The binder covers a mostly helical surface of a YCII-related domain-containing protein from Actinomycetes. One target helix presents alanines, a phenylalanine and a leucine, with glutamates near either end, while a second helical stretch, nearby loops and a strand complete the site.

Target sequence: MTSFAVHYTYADRPESLDAVRPEHRAFLRALLEAGTLLASGPLVGPSTEQPAGEDGHEGDGTPGALLLVRGRDVADVLSVLDDDPFARAGLVAHRSVRRWDPVIGPFAS

The starting design, a helical minibinder of 68 residues: SPEERALRTYERYLERKRFRLLRTFVREFARNREGRLSDPSEREAVRRFEEGLLRQVDRSEAEAAARQ

This is the structural model for those sequences.
Amino acid sequence: MTSFAVHYTYADRPESLDAVRPEHRAFLRALLEAGTLLASGPLVGPSTEQPAGEDGHEGDGTPGALLLVRGRDVADVLSVLDDDPFARAGLVAHRSVRRWDPVIGPFAS
Amino acid sequence: SPEERALRTYERYLERKRFRLLRTFVREFARNREGRLSDPSEREAVRRFEEGLLRQVDRSEAEAAARQ
């Protein structure tokens, strides 16, 4: 089991996001208590390292989240996160997953 | 112990009838626990523990549905 950084980009459906958010948080808490989730939180504000997104606007403050999770590989992480109530409701417009090897901080091995 | 803490979490979700969350918790706990073990006997014990808990979740959900 290794660690992964997952970035969500949410669909532009703020009322639906608000309605589902309690179940989304309950799902993440279950993953946290099981040891799968290390940390999560919304990504807010624009990215200063990316040019303005030509087709997605991700670098200009598009709502999203960072999740730090454990899994066997990328496919495994995506399979687990398919059960996220936001994903089941079609509220996650894009997901990227990259291996993350923490060497400094509370998650370092 | 991690197992004692896990059973408290399990019991909490079971008492609240949060069956989908309970299955997610059980599967992920077992996968994380098994992944830290190298001994085949210990890994099998974790899998049997998982199977037993999932069968109880199925029974509990069926009982809750029958009381409607």

All structures and binding outcomes here come from computation, and none has been measured. Each variant is compared with its parent, the best design up to that point.

The first variant combines R18N and F29D, and predicted binding is far weaker. In the parent, binder Arg18 reaches from a loop to form a salt bridge with target Glu23, while binder Phe29 only grazes target Ala34. The variant cannot be placed reliably, so the lost charge pair and the new carboxylate beside a nonpolar residue both remain possible causes.

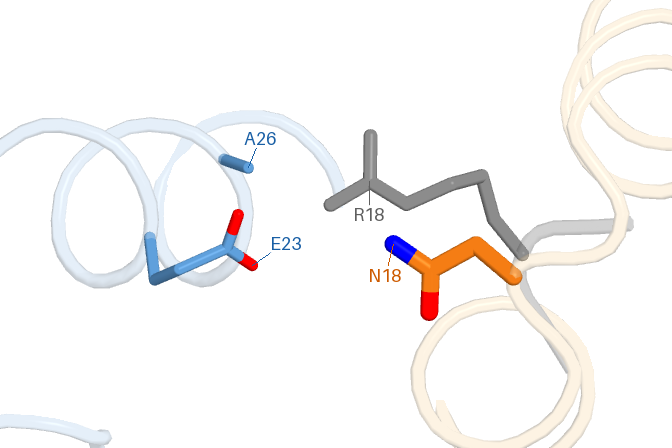
R18N is overlaid on the parent's pose near target Glu23 and Ala26, with the old side chain gray, the new one orange and target residues blue. Only one of the repeated predictions is pictured each time, with dashes for its possible hydrogen bonds; the text goes by what most predictions agree on, which may be fewer bonds.

R20K with E28K, both in the binder's second helix, is predicted to destabilize the complex greatly. Binder Arg20 lies near the like charge of target Arg88, and lysine keeps that charge. Binder Glu28 hydrogen-bonds to target Thr36 and rests against Val80. Reversing its charge may disturb this patch, but no dependable structure emerges to check.

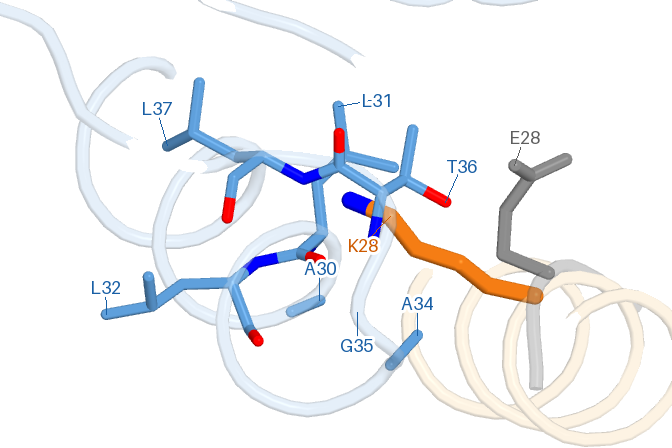
E28K is overlaid on the parent's pose near target Leu31, Ala34 and Thr36.

The pair E28N and F29W outperforms the parent in silico, and both mutations are carried forward. Binder Asn28 trades the glutamate's contacts for packing against target Leu31, and Trp29 makes fuller contact with target Ala34. Binder Tyr13 also settles against target Glu33, while binder Asn32 loses its hydrogen bond to target Thr36. Either the shorter, neutral amide or the larger ring could account for the gain.

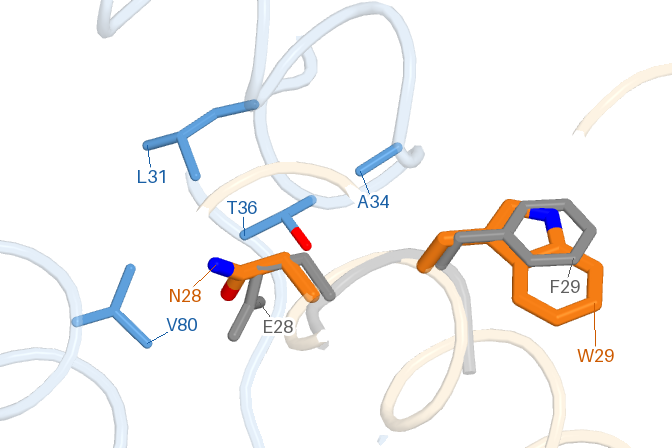
E28N and F29W are shown with target Leu31, Ala34, Thr36 and Val80.

Together, R12M, N28Y and N32H are predicted to be very harmful. Methionine removes the salt bridge from binder Arg12 to target Glu33, and His32 lacks the asparagine's hydrogen bond to the backbone of target Ala34. Binder Tyr28 reaches target Val80 and hydrogen-bonds to Asp83, which apparently does not compensate.

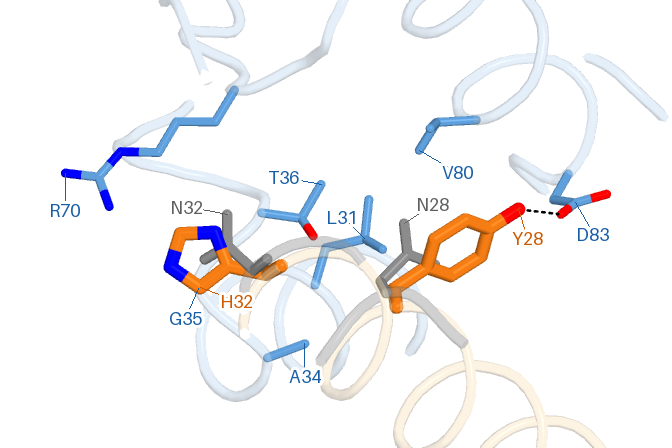
N32H and N28Y are shown with target Leu31, Ala34, Gly35, Arg70, Val80 and Asp83.

With F25N and R31M, the design underperforms badly in silico. The parent's Phe25 covers target Glu33 and Ala34, and its Arg31 pairs with target Asp76. The variant has no convincing bound arrangement, plausibly because it gives up both an aromatic surface and a salt bridge.

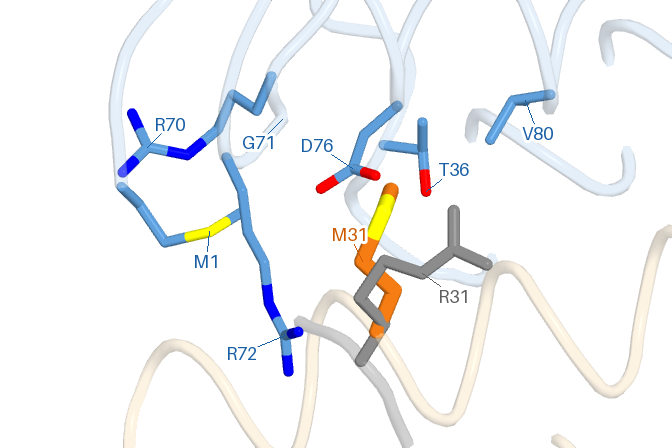
R31M is shown near target Met1, Arg72 and Asp76.

Y13R, L21Y and N28V make predicted binding much weaker. In the parent, Tyr13 lies against target Ala30 and hydrogen-bonds to Glu33, Leu21 meets target Ala26 and Phe27, and Asn28 touches target Leu31. All these contacts along one target helix are at stake, and the variant's placement is too uncertain to single out a cause.

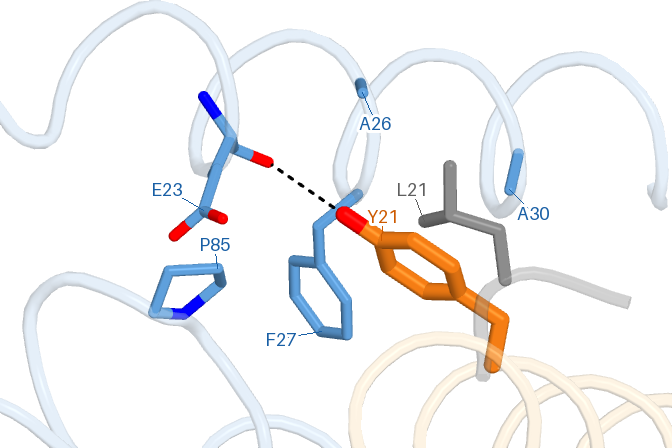
L21Y is shown with target Glu23, Ala26 and Phe27.

A variant carrying R20Y and N28E underperforms in silico. Binder Tyr20 packs against target Phe27 and Arg88 and hydrogen-bonds to the Asp83 backbone. The restored Glu28 and binder Asn32 both regain hydrogen bonds to target Thr36. These added contacts do not explain the loss, although partly burying a carboxylate may carry a cost.

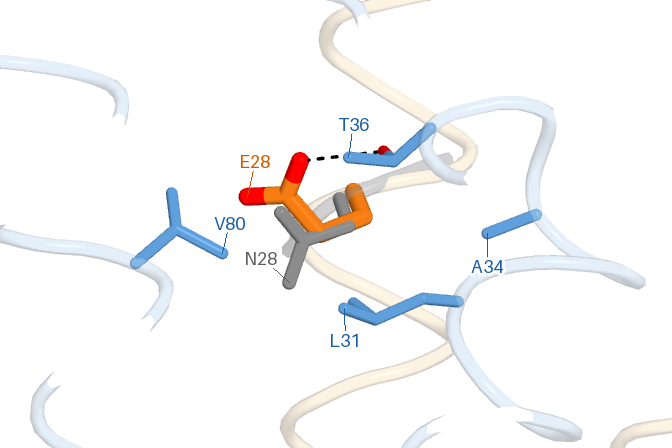
N28E is shown with target Leu31, Thr36 and Val80.

R12K with R20Y is predicted to be harmless but no improvement, so the parent stays. Binder Lys12 preserves the salt bridge to target Glu33, and Tyr20 again bonds to the backbone of target Asp83. Since the tyrosine is tolerated here, Glu28 is the likelier liability in the previous variant.

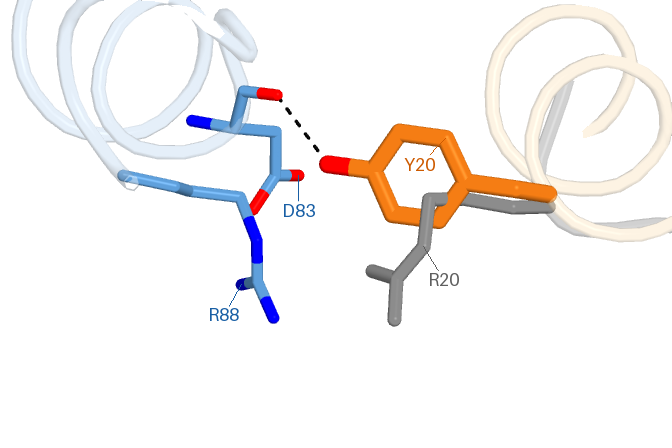
R20Y is shown with target Asp83 and Arg88.

Introducing T9I and T24I is predicted to destabilize the complex severely. The parent's Thr9, in the first helix, touches target Glu33, and its Thr24 touches target Phe27. Isoleucine keeps threonine's branching while replacing the hydroxyl with more hydrocarbon. No reliable pose results, and the old contacts do not reveal why.

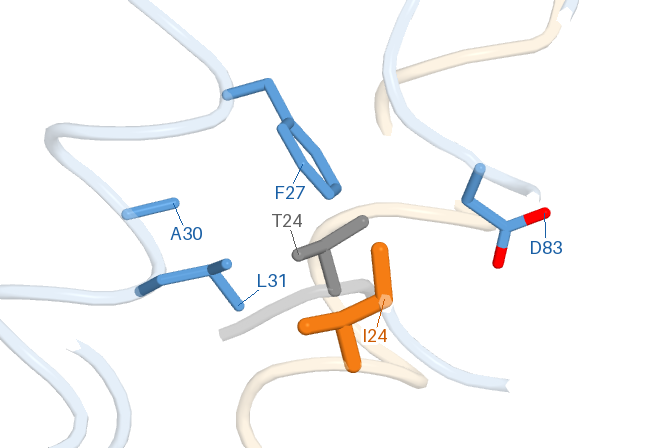
T24I is shown with target Phe27, Ala30, Leu31 and Asp83.

For R20F, N28W and E50R together, predicted binding is far weaker. Binder Glu50, in the third helix, has no lasting target contact, whereas positions 20 and 28 face target Arg88 and Leu31 respectively. Tryptophan may be too bulky at 28, though that is conjecture without a trustworthy structure.

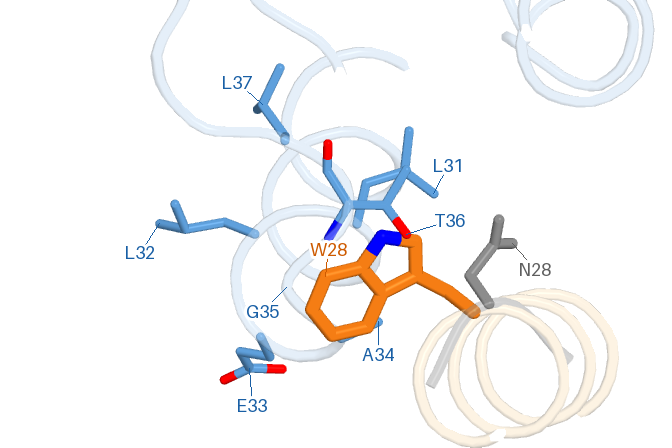
N28W is overlaid on the parent's pose near target Leu31, Ala34 and Thr36.

L21Y plus N28Y underperforms by a wide margin in silico. Binder Tyr21 keeps the leucine's packing and hydrogen-bonds to target Glu23, but the salt bridge from binder Arg18 to that glutamate disappears. Binder Tyr28 again reaches target Val80 and Asp83, while binder Asn32 leaves target Gly35. The larger rings may win their contacts at their neighbors' expense.

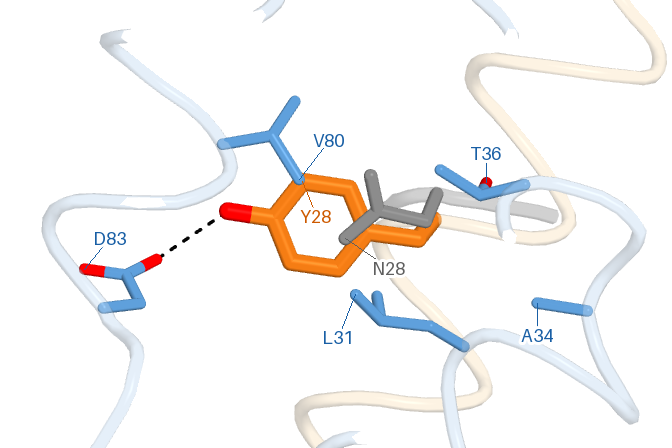
N28Y is shown with target Leu31, Val80 and Asp83.

R20W, T24I and R31K are predicted to stabilize the complex, and this variant becomes the parent. Binder Trp20 removes the like-charge pairing with target Arg88 and lies across target Phe27, Asp83 and Pro85. Binder Ile24 extends from target Phe27 to Leu31 and Asp83. Binder Lys31 retains the salt bridge to target Asp76 and packs against Met1 and Arg72. Binder Asn32 regains its bond to target Thr36 but loses touch with Gly35. Better nonpolar coverage and less repulsion are plausible reasons, though no single mutation can be credited.

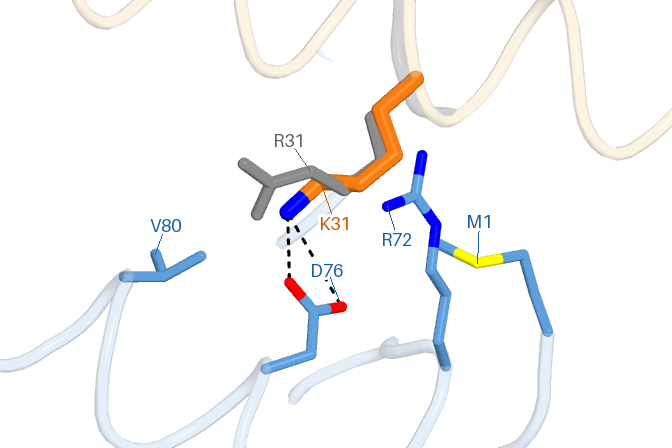
R31K is shown with target Met1, Arg72, Asp76 and Val80.

The combination of R12Q, Y13Q and I24Y is predicted to be highly harmful. It removes the charge and the ring with which binder Arg12 and Tyr13 hold target Glu33, and it puts a large ring where Ile24 fits against target Phe27 and Leu31. Any of these could matter, as no clear binding mode is found.

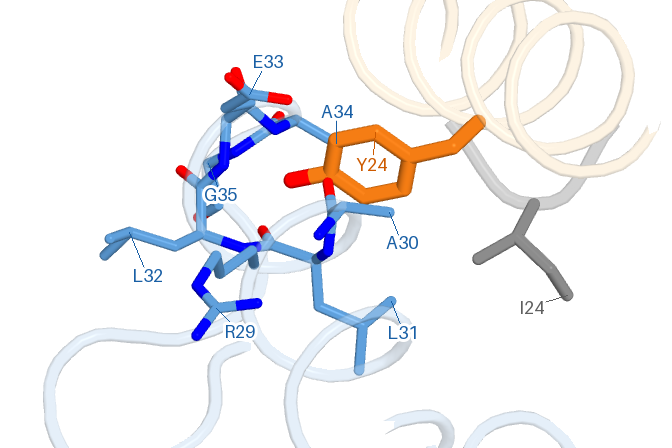
I24Y is overlaid on the parent's pose near target Ala30, Leu31 and Ala34.

With T9I and L22A, predicted binding is stronger, and both mutations are kept. Binder Ile9 rests on target Glu33 as threonine does, and position 22 has no persistent target contact before or after. Binder Arg5 gains a hydrogen bond to the Glu33 backbone, while Trp20 loses contact with target Asp83 and Leu21 with target Phe27, suggesting a small shift in seating. The parent now contains both T9I and T24I, so their earlier poor showing seems to depend on the surrounding sequence.

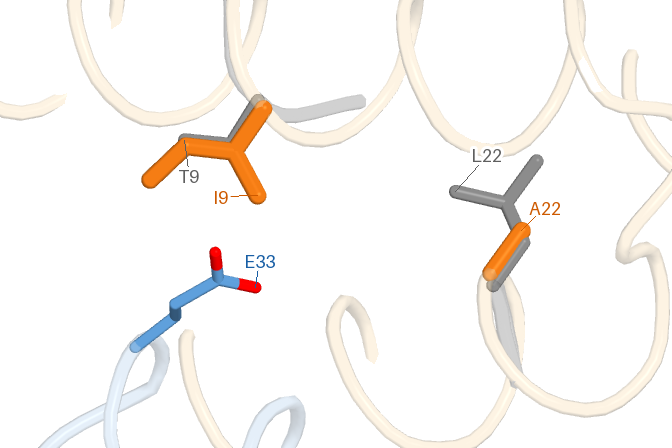
T9I and L22A are shown with target Glu33.

N28H, G35A and S41G leave predicted binding essentially unchanged and are not kept. Binder His28 touches target Val80 as well as Leu31, binder Ala35 meets target Met1, and position 41 makes no regular contact. The extra packing brings no evident net benefit.

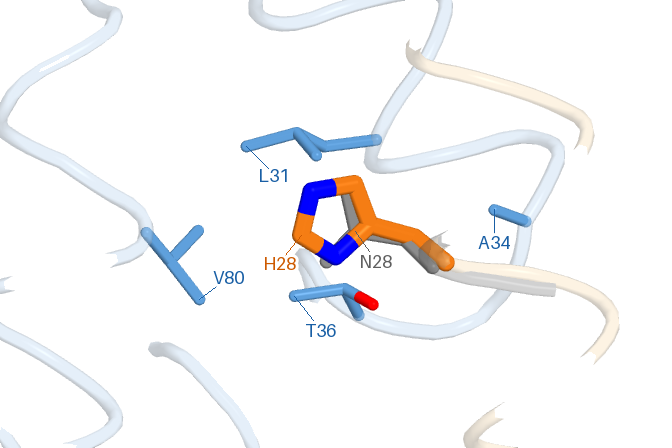
N28H is shown with target Leu31, Ala34, Thr36 and Val80.

Pairing Y13V with N28M is predicted to destabilize the complex sharply. Binder Val13 loses the tyrosine's contacts with target Ala30 and Glu33, and the neighboring Arg12 salt bridge goes too. Binder Met28 touches the same target residues as the tolerated histidine, which points tentatively to the missing tyrosine.

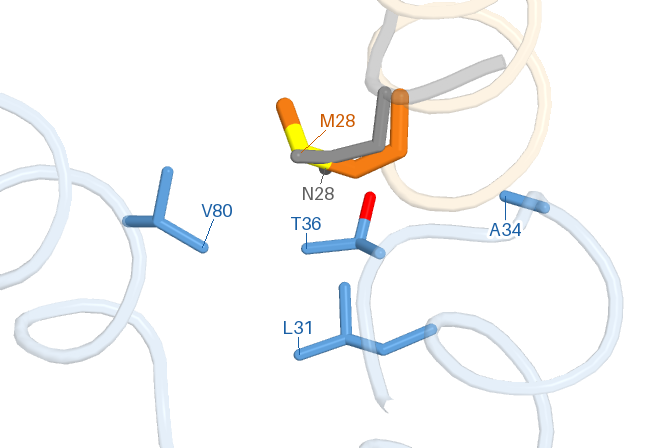
N28M is shown with target Leu31, Ala34, Thr36 and Val80.

The best design carries T9I, R20W, L22A, T24I, E28N, F29W and R31K. It far outperforms the starting design in silico, and its interface is modelled with confidence.

Final sequence: SPEERALRIYERYLERKRFWLARIFVRNWAKNREGRLSDPSEREAVRRFEEGLLRQVDRSEAEAAARQ

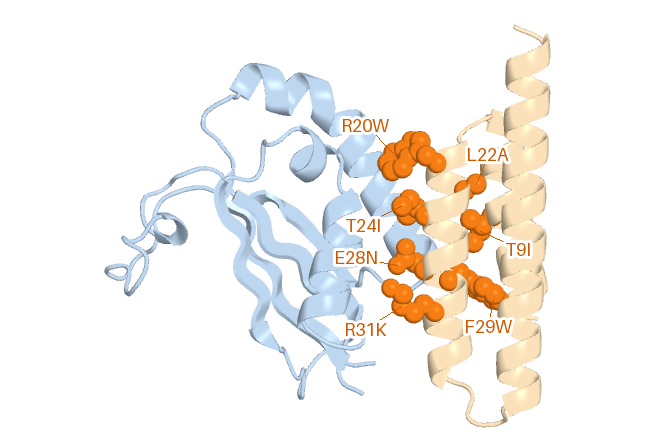
The final complex is shown with the target pale blue, the binder pale orange and side chains that differ from the start as orange spheres.

The predictions favor a binder whose first helix surrounds target Glu33, with a positive side chain at 12 and a tyrosine at 13 that both packs and hydrogen-bonds. They also favor keeping binder Arg18 opposite target Glu23 and a positive residue at 31 opposite target Asp76. Along the second helix, the preferred face is largely nonpolar: Trp20 and Ile24 against target Phe27, Leu21 against target Ala26, and Phe25 and Trp29 over target Ala34. Position 28 does best with a modest, neutral polar side chain such as asparagine or histidine, and binder Asn32 supplies hydrogen bonds to target Thr36 and the Ala34 backbone.

The predictions disfavor removing those salt bridges, replacing the aromatics at 13 and 25, putting tyrosine at 21 or 24, and placing a charge or a large ring at 28. Each of these preferences is inferred from mutations made in combination, and several variants gain contacts without any gain in predicted binding.